The binder covers a patch where two short helical stretches flank a loop, a surface that mixes hydrophobic side chains with polar and charged ones. The target is a helix-turn-helix transcriptional regulator from Romboutsia, possibly just one domain of it, and the binder is a nanobody.

Target sequence: MNKTLEKETIGSRIKKTRIKQNITIRELCKLTEIEEVLLSTYESELMEPNVREIAKISIALNVTSDYILGRIDEETNYLRILNRYKGCSVK

Starting nanobody: EVQLVESGGGQVETGGSLRLSCQASGSIEGISTLAWFRQRPGKEREFVATIRRLGGKKTYGSSVKGRFTISRDNAKSTVYLQMNSLKPEDTAVYYCYARQGLRSSWGQGTQVTVSS

Predicted structure:
């Protein structure tokens, strides 16, 4: 199992995405209604968010839950983009 | 909703030890994670330690690792924090935290004061 350059965790993806968008932990707290101290533990990988929290964080950061969970590497919510594009095509 | 009550706080000299207890109301059968946090004077609340029910994995904040030990007694619905080699910087209100499914609860806190 050779994991090379960008093995990322749930916590590291949350932090990376938040910082990329210039959002403080306090601002993410307000957007998600998850306590700042808990968000900090998730980003530091001391505790893991539950599924409800992952959904809230994903919505707040405008990424898919699959991205936060590490199931895909694409940040963009292609399902929303594809659905809009396909809607134009299928008419 | 799980109610949590901390106890065992008090005043102790530097280098001393204290054992905190957190009693949960009702069964902790569904509680997947128990944790301790603390709030030092003038500071934000911070992580201290956690123990997961599944596998029993323990994780500690860097400032307390090697000095504090978290444990649980499922029969008594209780989580403990053994605090050894206490320092003045450990002076804080210590809070118990429990996660049960999609719900979470905080205790009211217990004061620990470490004197020089």
């Amino acid at each position: 199992m050779n994991k090379t350059l960008e093995k990322e965790t749930i916590g590291s993806r949350i932090k990376k995405t938040r910082i990329k968008q210039n959002i403080t932990i306090r601002e993410l707290c307000k957007l998600t209604e998850i306590e700042e101290v808990l968000l900090s533990t998730y980003e530091s990988e001391l505790m893991e968010p539950n599924v409800r929290e992952i959904a809230k964080i994903s919505i707040a950061l405008n990424v898919t839950s699959d991205y936060i969970l590490g199931r895909i590497d694409e940040e963009t919510n292609y399902l929303r983009i594809l659905n809009r594009y396909k809607g134009c095509s299928v008419k | 909703e799980v109610q949590l009550v901390e106890s065992g706080g008090g005043q102790v000299e530097t280098g001393g030890s204290l054992r905190l207890s957190c009693q949960a109301s009702g069964s902790i059968e569904g509680i997947s994670t128990l944790a301790w946090f603390r709030q030092r004077p003038g500071k934000e609340r911070e992580f201290v330690a956690t123990i997961r029910r599944l596998g029993g994995k323990k994780t500690y904040g860097s400032s307390v690792k090697g000095r504090f030990t978290i444990s649980r007694d499922n029969a008594k619905s209780t989580v403990y924090l053994q605090m050894n080699s206490l320092k003045p910087e450990d002076t804080a209100v210590y809070y118990c935290y429990a996660r049960q499914g999609l719900r979470s609860s905080w205790g009211q806190g217990t004061q620990v004061t470490v004197s020089s």

All structures here are modelled, so every effect on binding is a prediction rather than a measurement. Numbering runs sequentially along each chain, not by an antibody scheme. Each round makes swaps in the parent, the best nanobody so far.

## Round 1

Is the T33W, Y97L, G101H, L102V variant better, worse or tied with the start?

Worse, by prediction, so the start remains the parent. In CDR3, Tyr97 rests against target Leu38 and Met47, and Leu102 against target Arg52; their smaller replacements only graze these partners. Binder Trp33 finds no steady contact. Binder His101 adds a backbone hydrogen bond to target Val51, apparently too little to repay the lost packing.

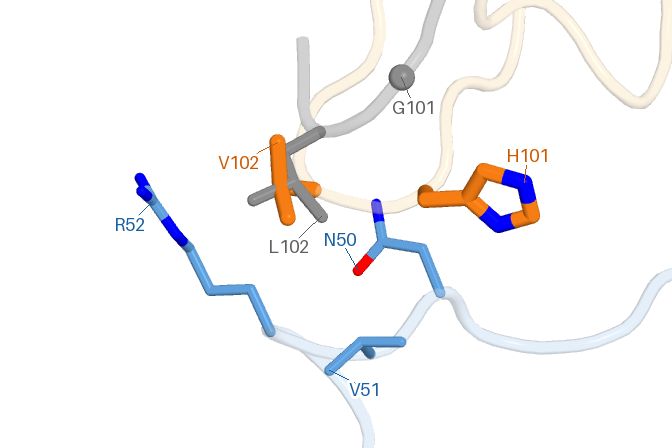
L102V and G101H near target Asn50, Val51 and Arg52, with old side chains gray, new ones orange and target residues blue. Here and below, any dashes link polar atoms that lie close in one sampled model; some don't hold up in repeat predictions, and the text doesn't count them.

## Round 2

Is the T59S, Y97S variant worth synthesizing for tighter binding?

No, it is predicted to bind worse. Binder Ser97 loses the tyrosine's hold on target Leu38 and Met47, while binder Ser59, a methyl group short of threonine, scarcely reaches target Leu46. Both swaps withdraw carbon from a hydrophobic surface, which probably explains the loss.

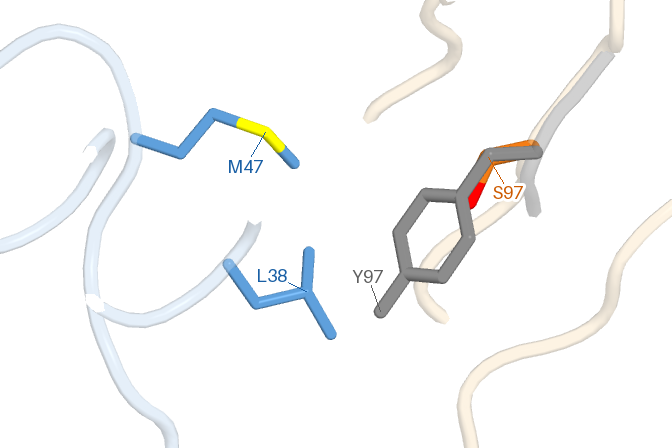
Y97S beside target Leu38 and Met47.

## Round 3

Gain, loss or no change from R99Q with R103S?

A predicted gain, making this the parent. Binder Gln99 keeps the arginine's hydrogen bonds to target Tyr42 and the Glu48 backbone, trades the salt bridge to target Glu53 for a hydrogen bond, and settles against target Asn50. Binder Ser103 forms a backbone hydrogen bond with that asparagine, where Arg103 had no steady contact, and neighboring Gln100 gains one too. Shorter, neutral side chains may let CDR3 sit closer, though neither swap is tested alone.

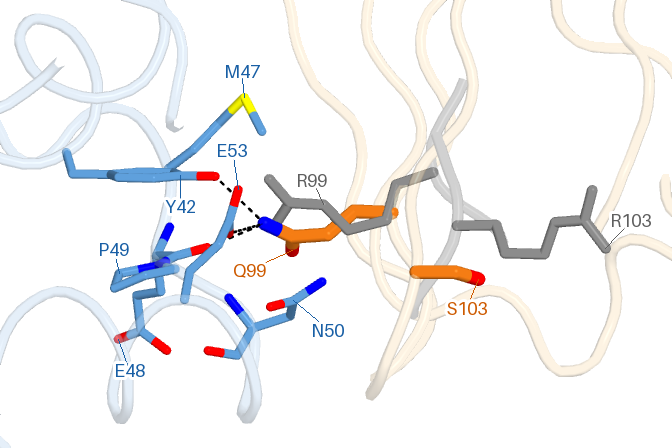
R99Q and R103S with target Tyr42, Glu48, Asn50 and Glu53.

## Round 4

Better, worse or tie: which describes Y97N with S103Y?

Worse, in the model. Binder Tyr103 keeps the backbone bond to target Asn50 and adds packing against target Arg52. However, the small, polar Asn97 of the binder hardly meets target Leu38 and Met47, and binder Gln99 loses its bond to the target Glu48 backbone. Uncovering the hydrophobic pair is the likely cost.

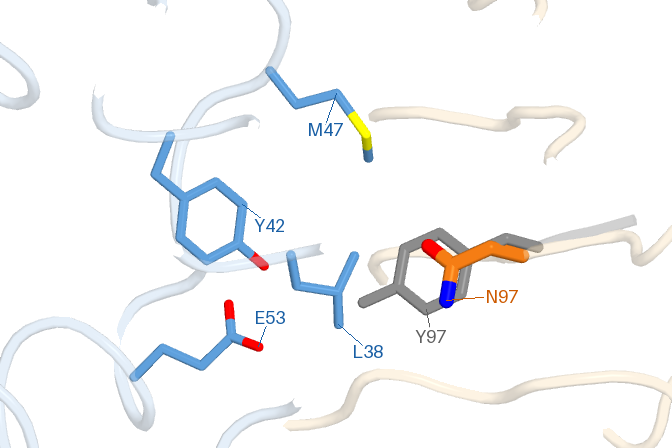
Y97N among target Leu38, Tyr42, Met47 and Glu53.

## Round 5

If tighter binding is the goal, should the T33S, R52S, T59S, L102P variant be made?

No, weaker binding is expected. Binder Arg52 gives up a salt bridge to target Glu48, and the serines at 33 and 59 loosen contact with target Met47 and Leu46. Binder Pro102 leans on target Arg52 but lacks the leucine's backbone hydrogen bond to it, plausibly because proline has no amide hydrogen. Backbone bonds from binder positions 100 and 101 also vanish, leaving several possible culprits.

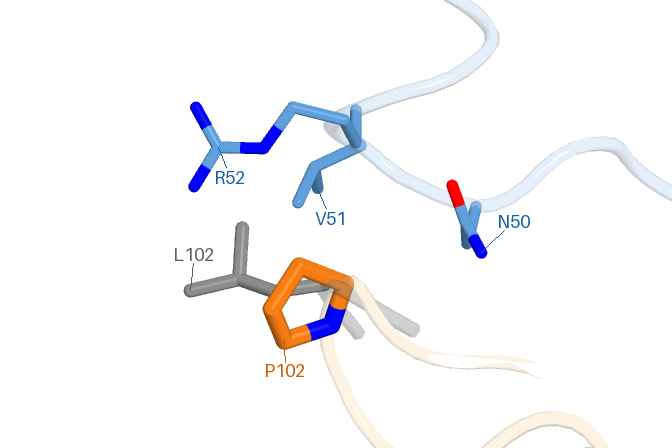
L102P beside target Asn50, Val51 and Arg52.

## Round 6

Do Y97E and G101L bring a gain, a loss or no change?

A computed loss. Binder Leu101 preserves the glycine's backbone bond with target Val51 and adds packing there. Binder Glu97, though, only brushes target Leu38 and Met47. A carboxylate is costly to remove from water and is probably a poor substitute for a ring on this oily surface.

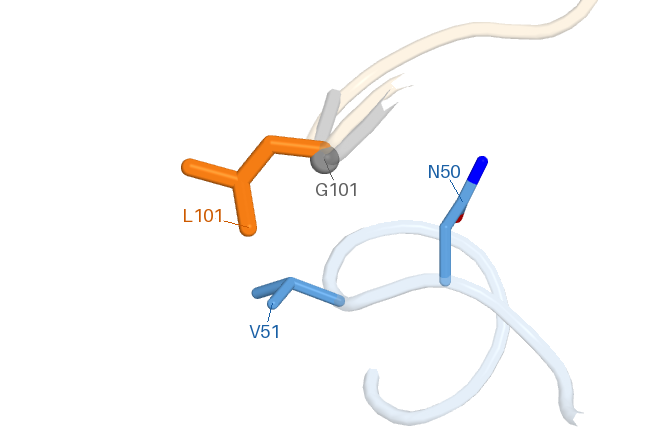
G101L next to target Asn50 and Val51.

## Round 7

Does the R52K, Q99H, L102W, S103Y variant rate as better, worse or a tie?

It is predicted to be worse. Binder His99 still hydrogen-bonds to target Tyr42 but drops the glutamine's bonds to target Glu53 and Glu48. Binder Trp102 lies against target Val51 and Arg52, yet backbone bonds disappear all along binder positions 100 to 103, suggesting that the bulkier loop sits differently. Binder Lys52 also fails to keep the salt bridge to target Glu48.

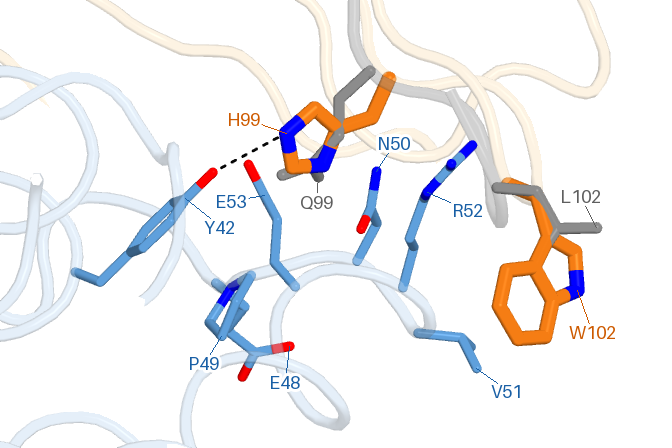
Q99H and L102W with target Tyr42 and the stretch from Glu48 to Glu53.

## Round 8

Would A35R with Y97E be worth making to tighten binding?

No, it is predicted to bind far worse. The model cannot place this variant reliably, so its contacts are unknown. In the parent, binder Ala35 and Tyr97 both lie by target Met47, and two charged side chains, one much longer than the alanine it replaces, plausibly disrupt that hydrophobic fit.

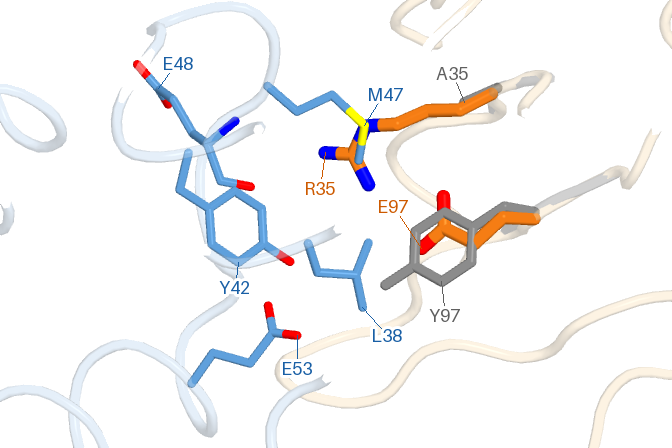
Y97E and A35R laid onto the parent's pose, near target Leu38, Tyr42 and Met47.

## Round 9

What follows from T50V, R52E, T59M and Y97N: gain, loss or no change?

A large predicted loss. With no trustworthy pose, only the parent's contacts offer clues. Binder Glu52 would face target Glu48 with a like charge, and Y97N removes the ring covering target Leu38 and Met47. The effects of replacing the two threonines, which meet target Met47 and Leu46, cannot be separated out.

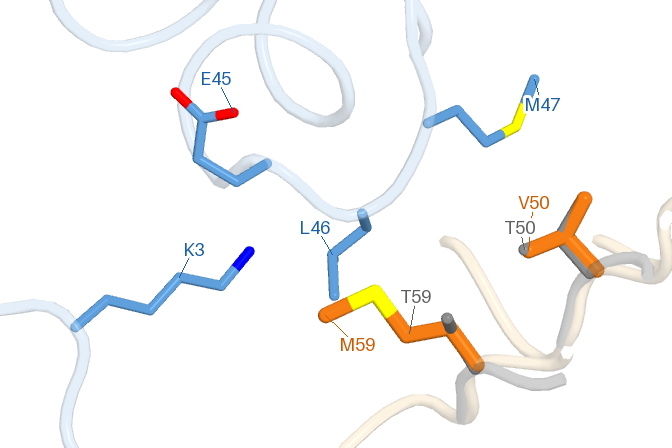
T59M and T50V laid onto the parent's pose, near target Glu45, Leu46 and Met47.

## Round 10

Better, worse or tie for T33D, Q99W, L102G and S103I?

Far worse, by prediction. Binder Trp99 engages target Asn50 but forfeits the glutamine's bonds to target Tyr42, Glu48 and Glu53. Binder Gly102 has no side chain to lay on target Val51, and the backbone bonds of binder positions 100 to 103 are lost. Meanwhile, T33D exchanges packing on target Met47 for a glancing contact with acidic Glu48. Polar and hydrophobic contacts seem to suffer together.

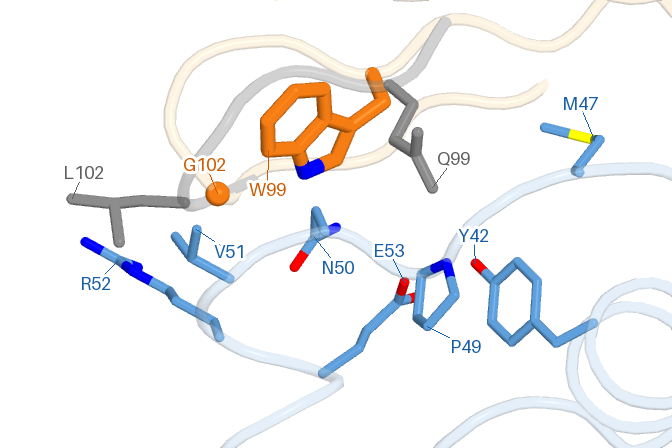
Q99W and L102G with target Tyr42, Asn50, Val51, Arg52 and Glu53.

## Round 11

Does the K58T, Q100G, G101P, L102F variant merit synthesis as a tighter binder?

Yes, it is predicted to bind better and becomes the parent. Binder Pro101 makes backbone hydrogen bonds with target Val51 and Arg52, where glycine reached only Val51. Binder Phe102 keeps the packing on target Val51, though not the leucine's bond to target Arg52. Binder Gly100 retains the bond to target Asn50, and binder position 58 has no steady contact either way. The loop may fit better as a whole, but no single swap can claim the credit.

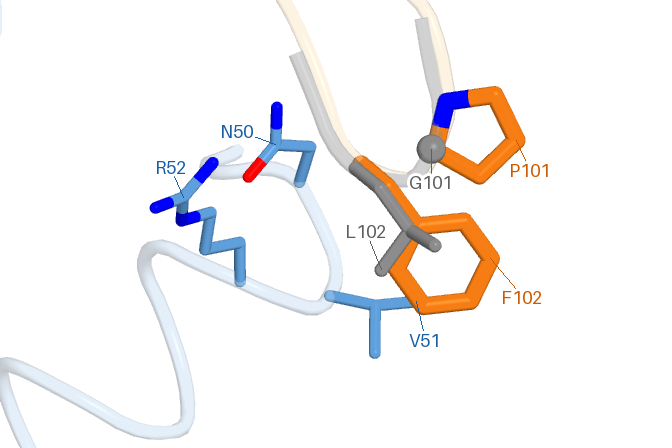
L102F and G101P beside target Asn50, Val51 and Arg52.

## Round 12

Is the result of T33Y, T59S, Y97A and S103I a gain, a loss or no change?

The model gives a loss. Binder Tyr33 gains packing on target Met47 and Glu48, but binder Ala97 loses target Leu38 and Met47. The swaps at 59 and 103 also loosen contact with target Leu46 and Asn50. A ring added elsewhere apparently does not make up for these losses.

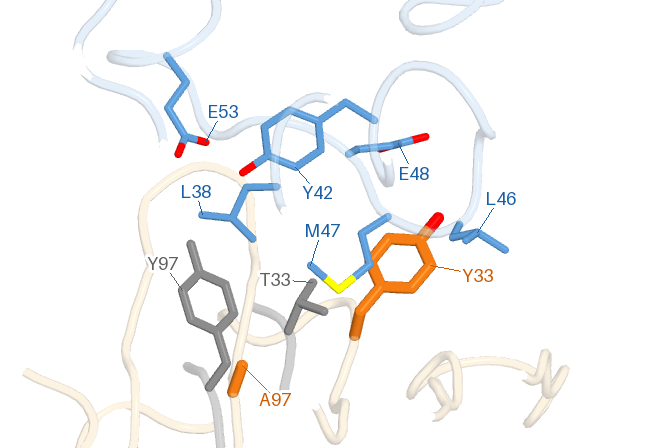
T33Y and Y97A with target Leu38, Met47 and Glu48.

## Round 13

Which tag suits E29S with G100Q: better, worse or tie?

A predicted tie, so the parent stays. Binder position 29 has no steady target contact before or after, and binder Gln100 makes the same backbone bond to target Asn50 as glycine. Since this reverses Q100G, that swap probably contributes little to the gain in round 11.

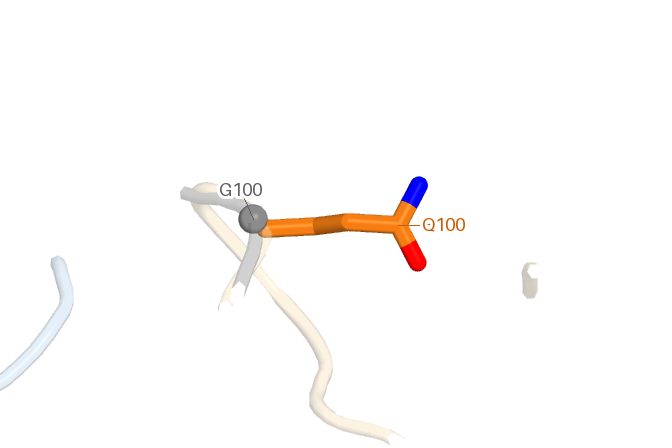
G100Q, with no target residue close enough to be drawn.

## Round 14

For tighter binding, is it worth making T59Y, Q99D, G100S and P101Y together?

No, far weaker binding is predicted. Binder Asp99 hydrogen-bonds to target Asn50 but loses the glutamine's three bonds and puts a negative charge near target Glu53, a likely source of repulsion. Binder Ser100 loses target Asn50, and binder Tyr101 keeps only the bond to target Val51. Binder Tyr59 still rests on target Leu46.

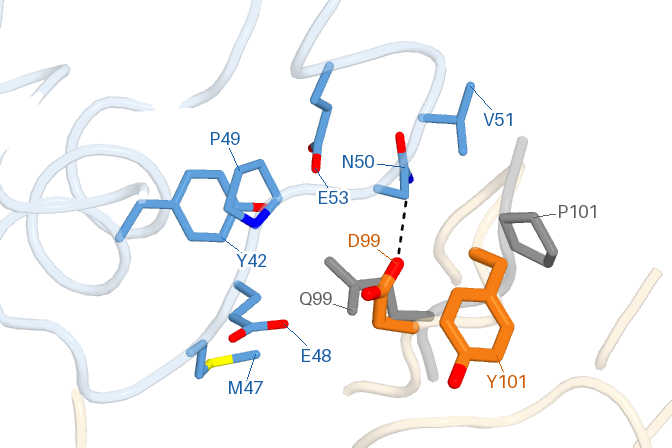
Q99D and P101Y with target Tyr42, Asn50, Val51 and Glu53.

## Round 15

Gain, loss or no change from T50S, R52K, T59A and S103R?

No change is predicted, and the parent is kept. Binder Ser50 adds a hydrogen bond to the target Leu46 backbone, binder Lys52 forms a salt bridge with target Glu48, and binder Ala59 still meets target Leu46. Binder Arg103 loses the bond to target Asn50. Tolerance of this restored arginine hints that R99Q matters more in round 3, although the new bonds could mask a cost.

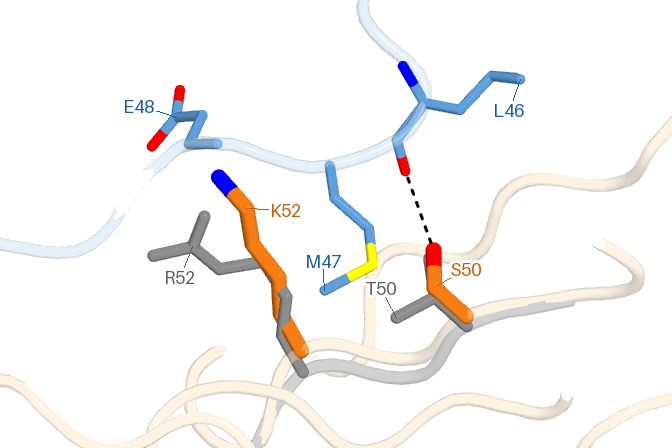
T50S and R52K beside target Leu46, Met47 and Glu48.

## Round 16

Is the T59N, Y97H, G100K, S103D variant better, worse or level?

Level, by prediction, so it is not carried forward. Binder His97 keeps the packing on target Leu38, though not Met47, suggesting that a smaller flat ring can serve. Binder Asn59 trades packing on target Leu46 for a bond to its backbone. Binder Lys100 and Asp103 retain their backbone bonds with target Asn50, while binder Gln99 loses its bond to target Glu53 without evident net cost.

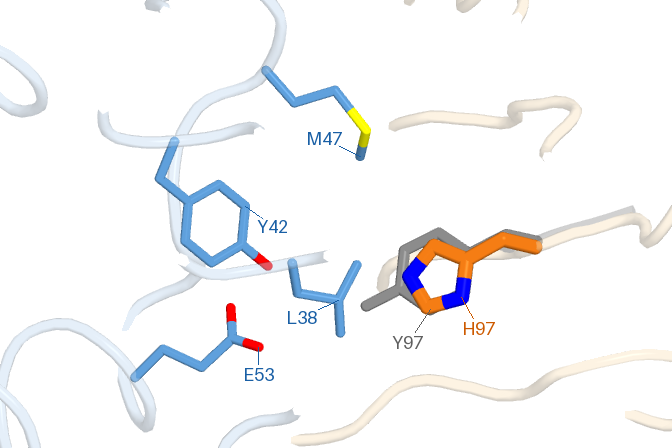
Y97H among target Leu38, Tyr42, Met47 and Glu53.

## Round 17

Would synthesizing the T33I, Y97F, P101I, S103A variant pay off in tighter binding?

Probably not; computed binding looks unchanged, and the parent stands. Binder Phe97 covers target Leu38 and Met47 as tyrosine does, so the hydroxyl seems dispensable. Binder Ile33 gains contact with target Met47 as three other binder residues lose it. Binder Ile101 bonds to and presses against target Val51, perhaps offsetting the bonds lost from position 101 to target Arg52 and from 103 to target Asn50.

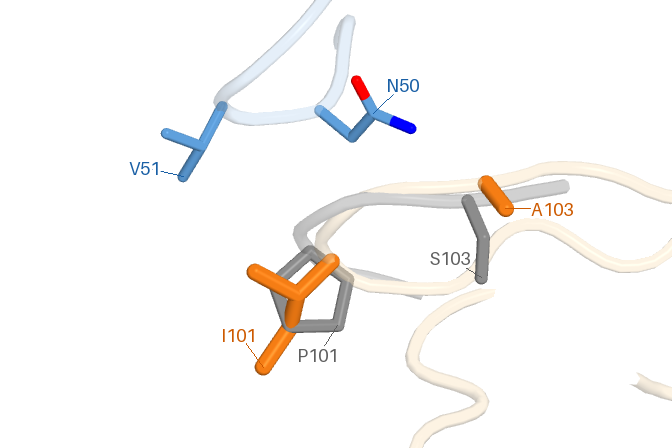
P101I and S103A near target Asn50 and Val51.

## Round 18

Do L34Y and R52K amount to a gain, a loss or no change?

No change, in the model. Binder position 34 has no steady target contact with either side chain. Binder Arg52 only skims target Glu48 in this parent, so presumably little is lost when lysine lets go.

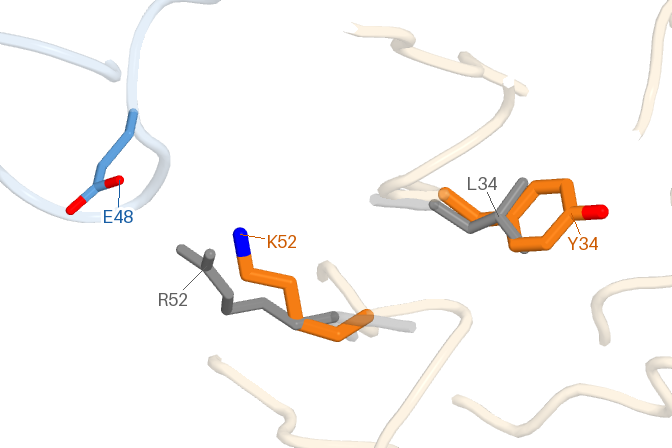
R52K and L34Y with target Glu48.

## The resulting design

The best design overall comes from round 11 and is predicted to bind far better than the start. It carries R99Q and R103S, followed by K58T, Q100G, G101P and L102F.

Final nanobody: EVQLVESGGGQVETGGSLRLSCQASGSIEGISTLAWFRQRPGKEREFVATIRRLGGKTTYGSSVKGRFTISRDNAKSTVYLQMNSLKPEDTAVYYCYAQGPFSSSWGQGTQVTVSS

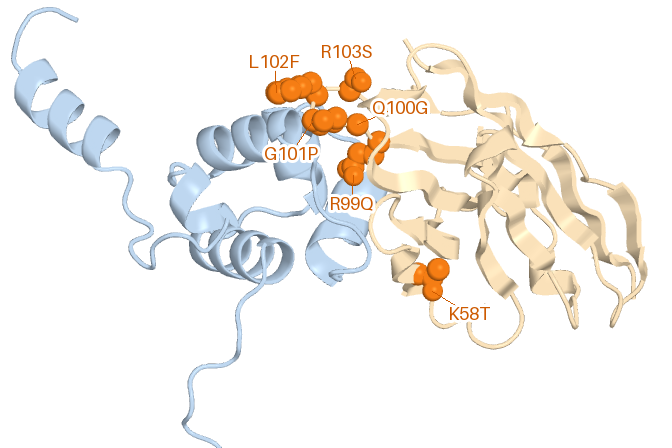
The whole final complex, with the target pale blue, the binder pale orange and side chains that differ from the start as orange spheres.

## What this target wants

The predictions favor a hydrophobic cover over target Val37, Leu38, Leu46 and Met47. Binder framework residues Phe37, Phe47 and Trp106, never swapped here, supply much of it, helped by the small Ala35, Thr50 and Thr59. Binder position 97 appears to need an aromatic ring: variants with phenylalanine or histidine tie with tyrosine, whereas every variant without a ring fares worse, though always alongside other swaps.

At binder position 99, the predictions favor glutamine, whose neutral amide reaches target Tyr42, Glu53 and the Glu48 backbone. Binder positions 100 to 103 work largely through backbone hydrogen bonds with target Asn50, Val51 and Arg52. Side chains at 100, 101 and 103 can vary, while leucine or phenylalanine at 102 packs against target Val51.

On the binder, the predictions argue against a non-aromatic residue at 97, an acid or a ring at 99, and combinations that strip CDR3 of its backbone bonds. More tentatively, they also disfavor a long charged residue at 35 and acids at 33 or 52, near target Glu48.